Substitutions in a nanobody designed against UPF0102 protein HRbin19_00986

The target was the bacterial UPF0102 protein HRbin19_00986: MSKFSKRSRSVKKYNSGKTKGKIAEDIACQYLESKGYKIIKRNFRTRYGEIDIIVLSPSNVLCFVEVKSAEKNLSLPEESINQRKISKILKNAEIFISQNKEFSQLEMRFDVITIKDGKISHIENAFSESDL

The starting nanobody, numbered sequentially along its chain, was: QVQLVESGGGLVQAGGSLRLSCAASRSVLSKYPVGWYRQAPGKQRELVADINRNGITNYADSVKGRFTIARDNAKNTAYLQMNSLKPEDTAVYYCNALTPGPETELLWGQGTQVTVSS

Every structure and outcome here came from computational prediction, not laboratory measurement.

The first mutant carried Asn52Thr, in CDR2, and was predicted to bind more tightly than the starting nanobody. The asparagine had only grazed Glu33 and Ser34 on a target helix, and the threonine did the same, so the contacts offered no explanation for the gain. This mutant became the parent sequence.

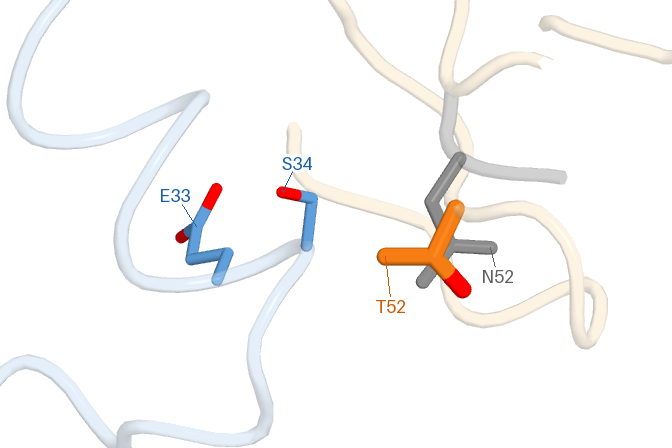
Asn52Thr beside target Glu33 and Ser34, with the old side chain in gray, the new one in orange and target residues in blue. Only one of the repeated predictions is pictured each time, with dashes for its possible hydrogen bonds; only those that persist from model to model count as bonds in the text.

Asn58His, also in CDR2, was predicted to be neutral. The asparagine had rested against target Glu33, and histidine kept that contact while adding a hydrogen bond. Such a bond may do little more than replace one with water. The parent sequence stayed as it was.

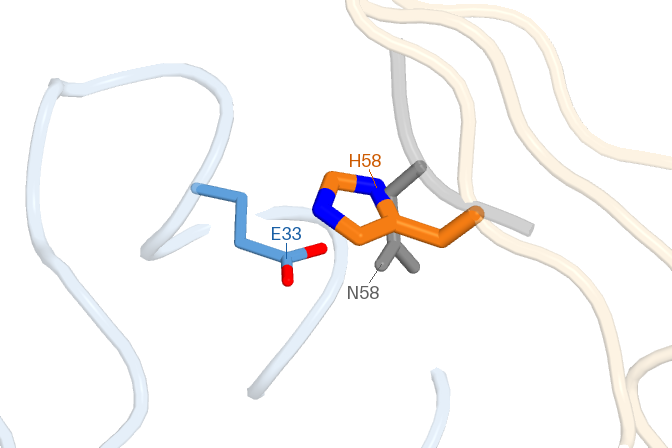
Asn58His with target Glu33.

In CDR3, Asn96Thr was predicted to be strongly deleterious and was discarded. Asn96 had formed a hydrogen bond with Gln30 on the target helix, whereas the mutant could not be placed on the target with any confidence. Threonine is polar too, but its shorter, branched side chain may have been unable to reach that partner.

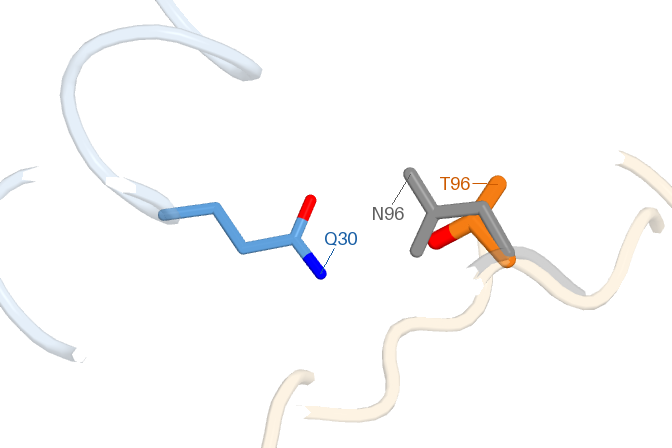
Asn96Thr overlaid on the pose of the parent sequence, with target Gln30.

The next mutant, Tyr32Ala + Val34Met + Glu105Trp, was predicted to bind more tightly. In CDR1, position 32 had no consistent target contact before or after, and position 34 only brushed target Gln30 with either side chain. In CDR3, Glu105 had formed a salt bridge with target Lys119. Tryptophan instead lay against target Gly118 and Lys119, and the nanobody's Glu103 took over the salt bridge. This comparison could not show which substitution mattered, and all three entered the parent sequence.

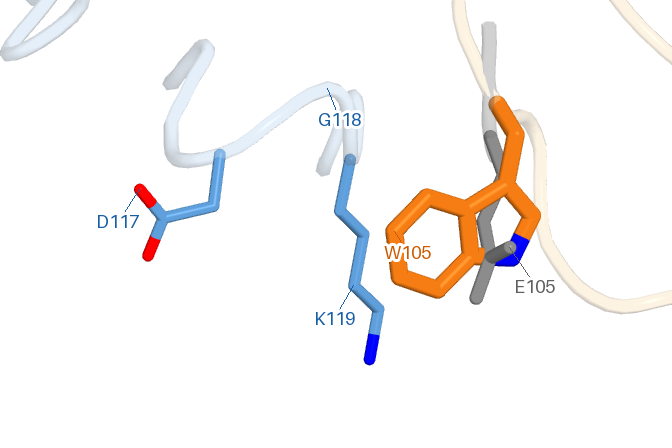
Glu105Trp with target Asp117, Gly118 and Lys119.

With Leu106Arg, in CDR3, the nanobody was predicted to bind far more weakly. Leucine had nestled against target Ile27 and Gly118, with a hydrogen bond joining its backbone to that of the glycine. With arginine, no reliable arrangement of the complex emerged. A long, charged side chain was probably a poor match for this nonpolar spot, and leucine was retained.

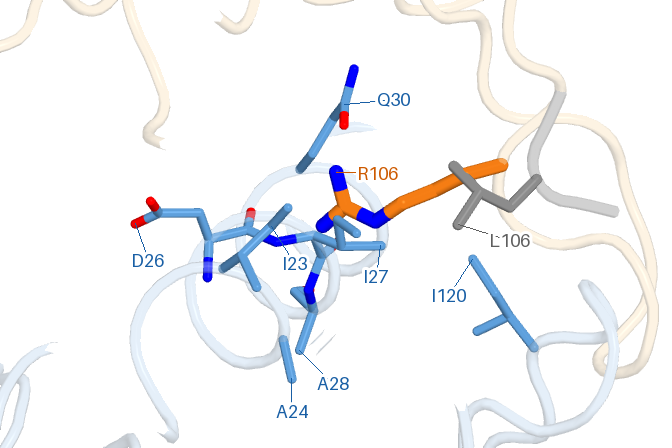
Leu106Arg overlaid on the pose of the parent sequence, among target residues including Ile23, Asp26, Ile27, Gln30 and Ile120.

Leu98Trp, in the same loop, was predicted to be highly deleterious. Leu98 had touched both the target helix, at Gln30 and Tyr31, and a target strand, at Ile120. The mutant had no dependable binding orientation, so its contacts could not be read. Since tryptophan is also hydrophobic, the likely trouble was its size and shape. It was not carried forward.

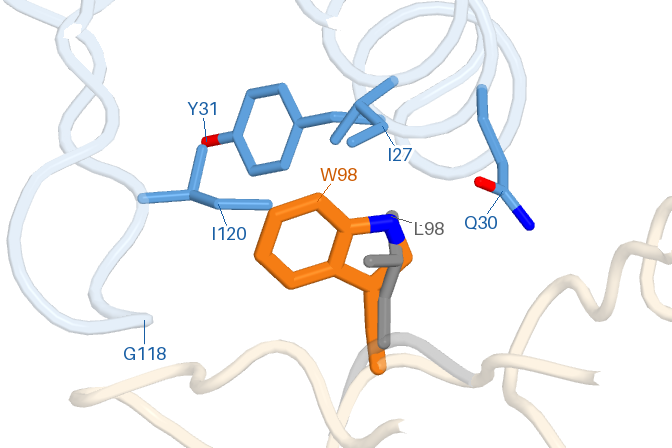
Leu98Trp overlaid on the pose of the parent sequence, with target Ile27, Gln30, Tyr31, Gly118 and Ile120.

Another CDR3 mutant, Thr104Phe, was predicted to bind much more weakly. Threonine had sat against target Tyr31 and Ile120, sharing a backbone hydrogen bond with the latter. Phenylalanine preserved that bond and the tyrosine contact, but leaned on target Lys35 in place of Ile120. The nanobody's framework Tyr37 also lost its hydrogen bond to target Gln30, suggesting that the bulky ring had shifted the wider interface. The parent sequence kept threonine.

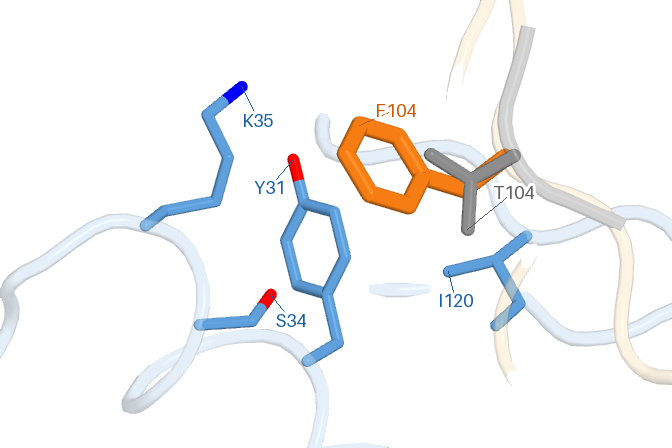
Thr104Phe with target Tyr31, Ser34, Lys35 and Ile120.

Over in CDR1, Pro33Ser was predicted to be beneficial. Proline, which cannot donate a hydrogen bond, had simply rested on target Ser34. Serine exchanged that contact for a hydrogen bond to target Gln30, already a partner of the nanobody's Tyr37 and Asn96. A small hydroxyl side chain plausibly strengthened this polar network, although freeing the backbone from proline's ring may also have helped. Ser33 joined the parent sequence.

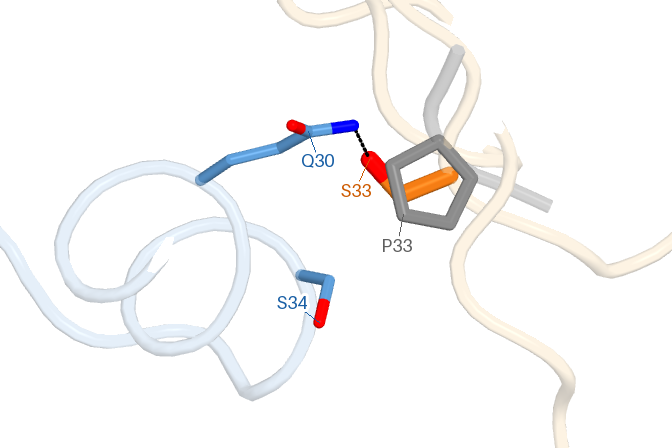
Pro33Ser with target Gln30 and Ser34.

Ile56Arg, in CDR2, left predicted binding essentially unchanged. Isoleucine had made no lasting contact with the target, and arginine only just reached target Glu33 and Gly36. A positive charge near a glutamate can be attractive, but no salt bridge formed, perhaps because the position was too peripheral. The substitution was not kept.

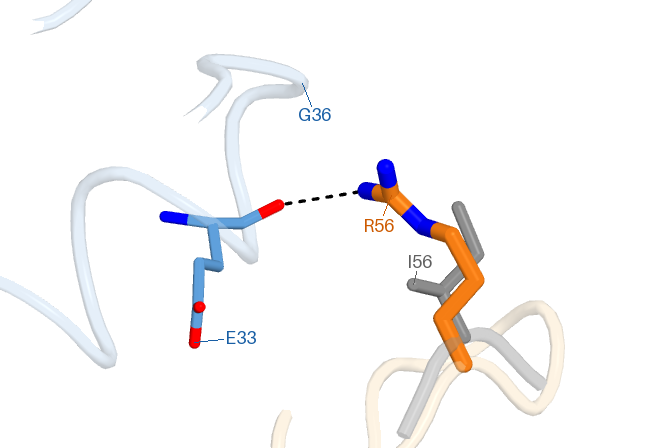
Ile56Arg with target Glu33 and Gly36.

Back in CDR3, the Leu98Gln mutant was predicted to bind more weakly. Glutamine kept leucine's contacts with target Gln30, Tyr31 and Ile120, and added hydrogen bonds to Gln30 and the backbone of Ile27. Around it, however, the network changed. The backbones of nanobody Met34 and Ile51 now bonded to target Gln30, while nanobody Ser33 and Tyr37 lost their bonds to it, and Tyr37 also came away from target Ile27. Taken with the tryptophan result, this suggested a site suited to a medium-sized nonpolar side chain, where extra hydrogen bonds could displace useful ones. Leucine stayed.

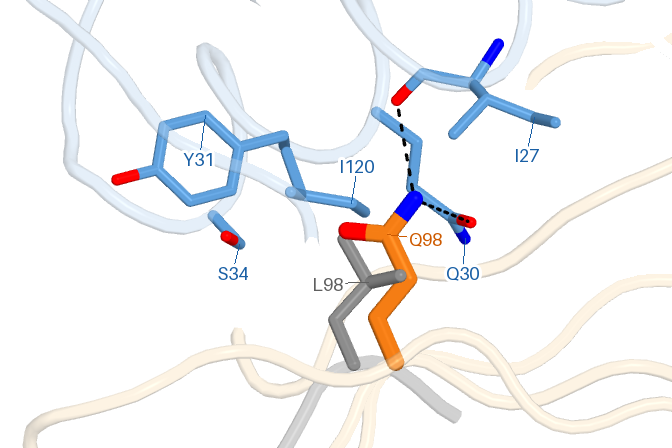
Leu98Gln with target Ile27, Gln30, Tyr31, Ser34 and Ile120.

The combination Ser33Asp + Asn58Asp + Glu103Val was predicted to be severely deleterious and was dropped. The nanobody's Asp33 gave up serine's hydrogen bond to target Gln30, touching and bonding to target Ser34 instead. Asp58 put a negative charge near target Glu33, where asparagine had been uncharged. Val103 still touched target Lys119 but could not form glutamate's salt bridge. A contact gained between framework Trp108 and target Ile27 evidently did not compensate. Any of the three substitutions could have contributed, and their effects could not be separated.

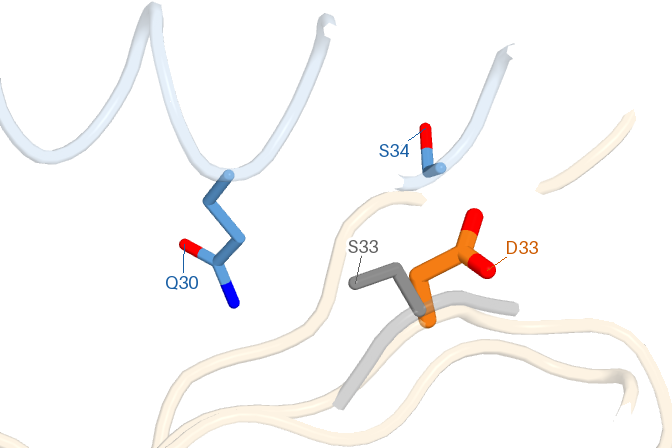
Ser33Asp with target Gln30 and Ser34.

Asn58Val gave a mutant predicted to bind about as tightly as the parent sequence. Valine made only glancing contact with target Glu33, on which asparagine had rested, and the nanobody's Tyr37 picked up a contact with target Ile23. With asparagine, histidine and valine all faring alike, close contact from position 58 seemed dispensable. Asparagine remained in place.

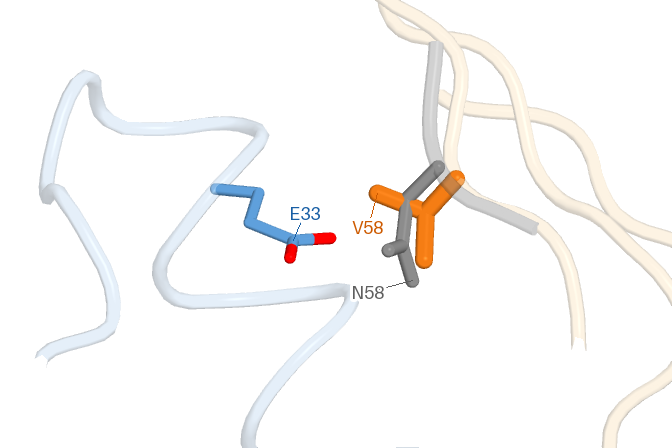
Asn58Val with target Glu33.

For Gly101Leu, in CDR3, the prediction was weaker binding. Glycine had lightly touched target Lys35, and leucine found no regular partner at all. So small a change in contacts hardly explained the result. Glycine can adopt backbone angles that other residues resist, and the loop may have depended on that freedom. The parent sequence was unchanged.

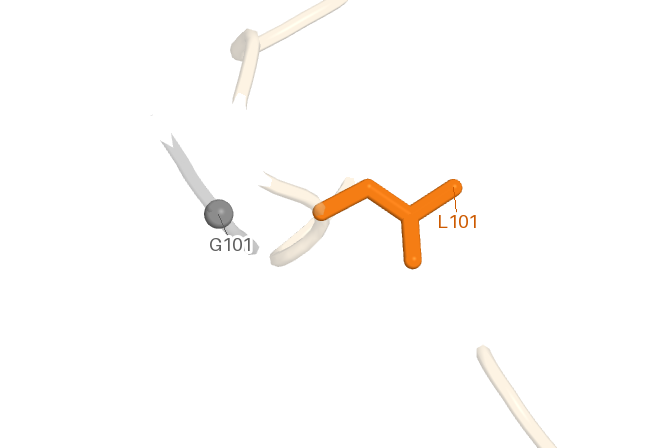
Gly101Leu, with no target residue near enough to be drawn.

Asn96Leu was predicted to be deleterious and was set aside. Leucine traded asparagine's hydrogen bond to target Gln30 for nonpolar contact with target Ile27, and the nanobody's Leu106 gained a contact with target Ile120. The added packing apparently fell short of replacing the bond. Since threonine had also fared poorly, this position seemed to need both the polarity and the reach of asparagine's amide.

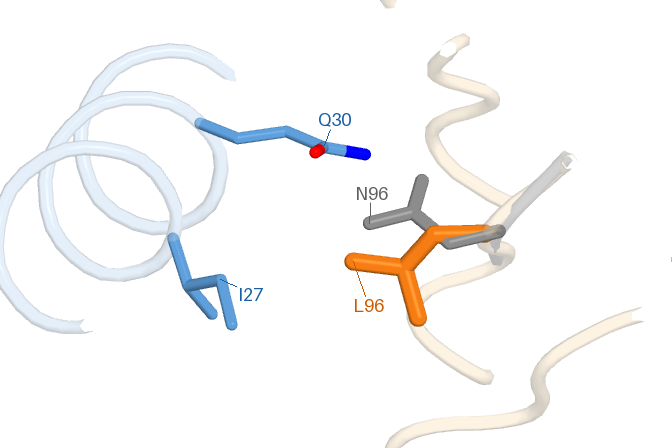
Asn96Leu with target Ile27 and Gln30.

Trp105Glu, which restored the starting residue at this CDR3 position, was predicted to be neutral. Tryptophan's packing against target Gly118 and Lys119 gave way to a salt bridge with that lysine. The nanobody's Glu103 released the lysine and formed a hydrogen bond with target Ser121. The two arrangements appeared interchangeable, hinting that the earlier triple mutant owed its gain to Tyr32Ala, Val34Met or both, although neither was tested alone and Ser33 had arrived since. The parent sequence kept tryptophan.

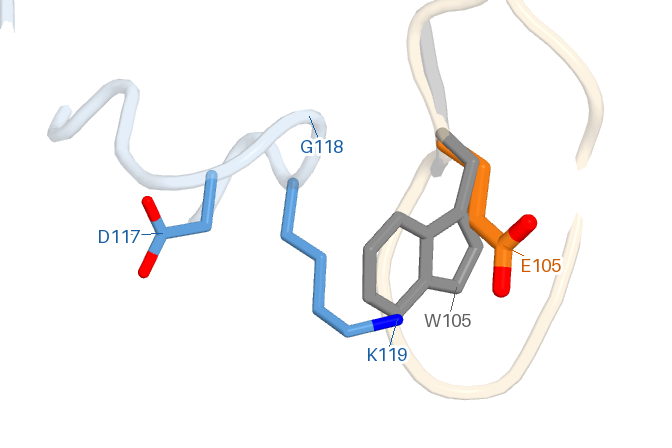
Trp105Glu with target Asp117, Gly118 and Lys119.

The best design overall therefore carried Tyr32Ala + Pro33Ser + Val34Met + Asn52Thr + Glu105Trp. Its interface was modelled with confidence, and it was predicted to bind far more tightly than the starting nanobody.

Its sequence was: QVQLVESGGGLVQAGGSLRLSCAASRSVLSKASMGWYRQAPGKQRELVADITRNGITNYADSVKGRFTIARDNAKNTAYLQMNSLKPEDTAVYYCNALTPGPETWLLWGQGTQVTVSS

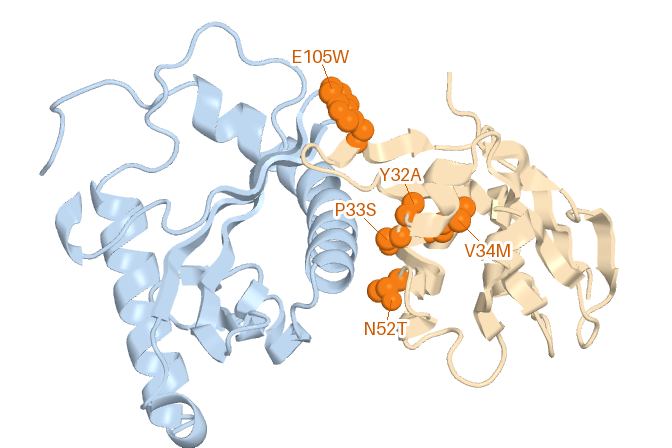
The whole final complex, with the target in pale blue, the nanobody in pale orange and the side chains that differ from the start as orange spheres.

So what did this target want from a binder? At its helix, the predictions favored uncharged hydrogen-bonding partners for Gln30, supplied by the nanobody's Ser33, Tyr37 and Asn96. Alongside these, they favored moderately sized side chains against target Ile27, Tyr31 and Ile120: leucine at nanobody positions 98 and 106, and threonine at 104. Backbone hydrogen bonds from nanobody Leu47, Thr104 and Leu106 to target Asp26, Ile120 and Gly118, respectively, supported the fit. Target Lys119 was served about equally by a glutamate at nanobody position 103 or 105.

The predictions also favored the nanobody's Thr52 and, less certainly, Ala32 or Met34, for reasons the contacts did not reveal, while single substitutions at 56 and 58 made little difference. They argued against large aromatic rings at nanobody positions 98 and 104, glutamine at 98, arginine at 106 and leucine in place of Gly101. Aspartates facing the helix were suspect too, though seen only in combination. The recurring thing to avoid, in these predictions, was gaining a new contact at the cost of an existing hydrogen bond to target Gln30.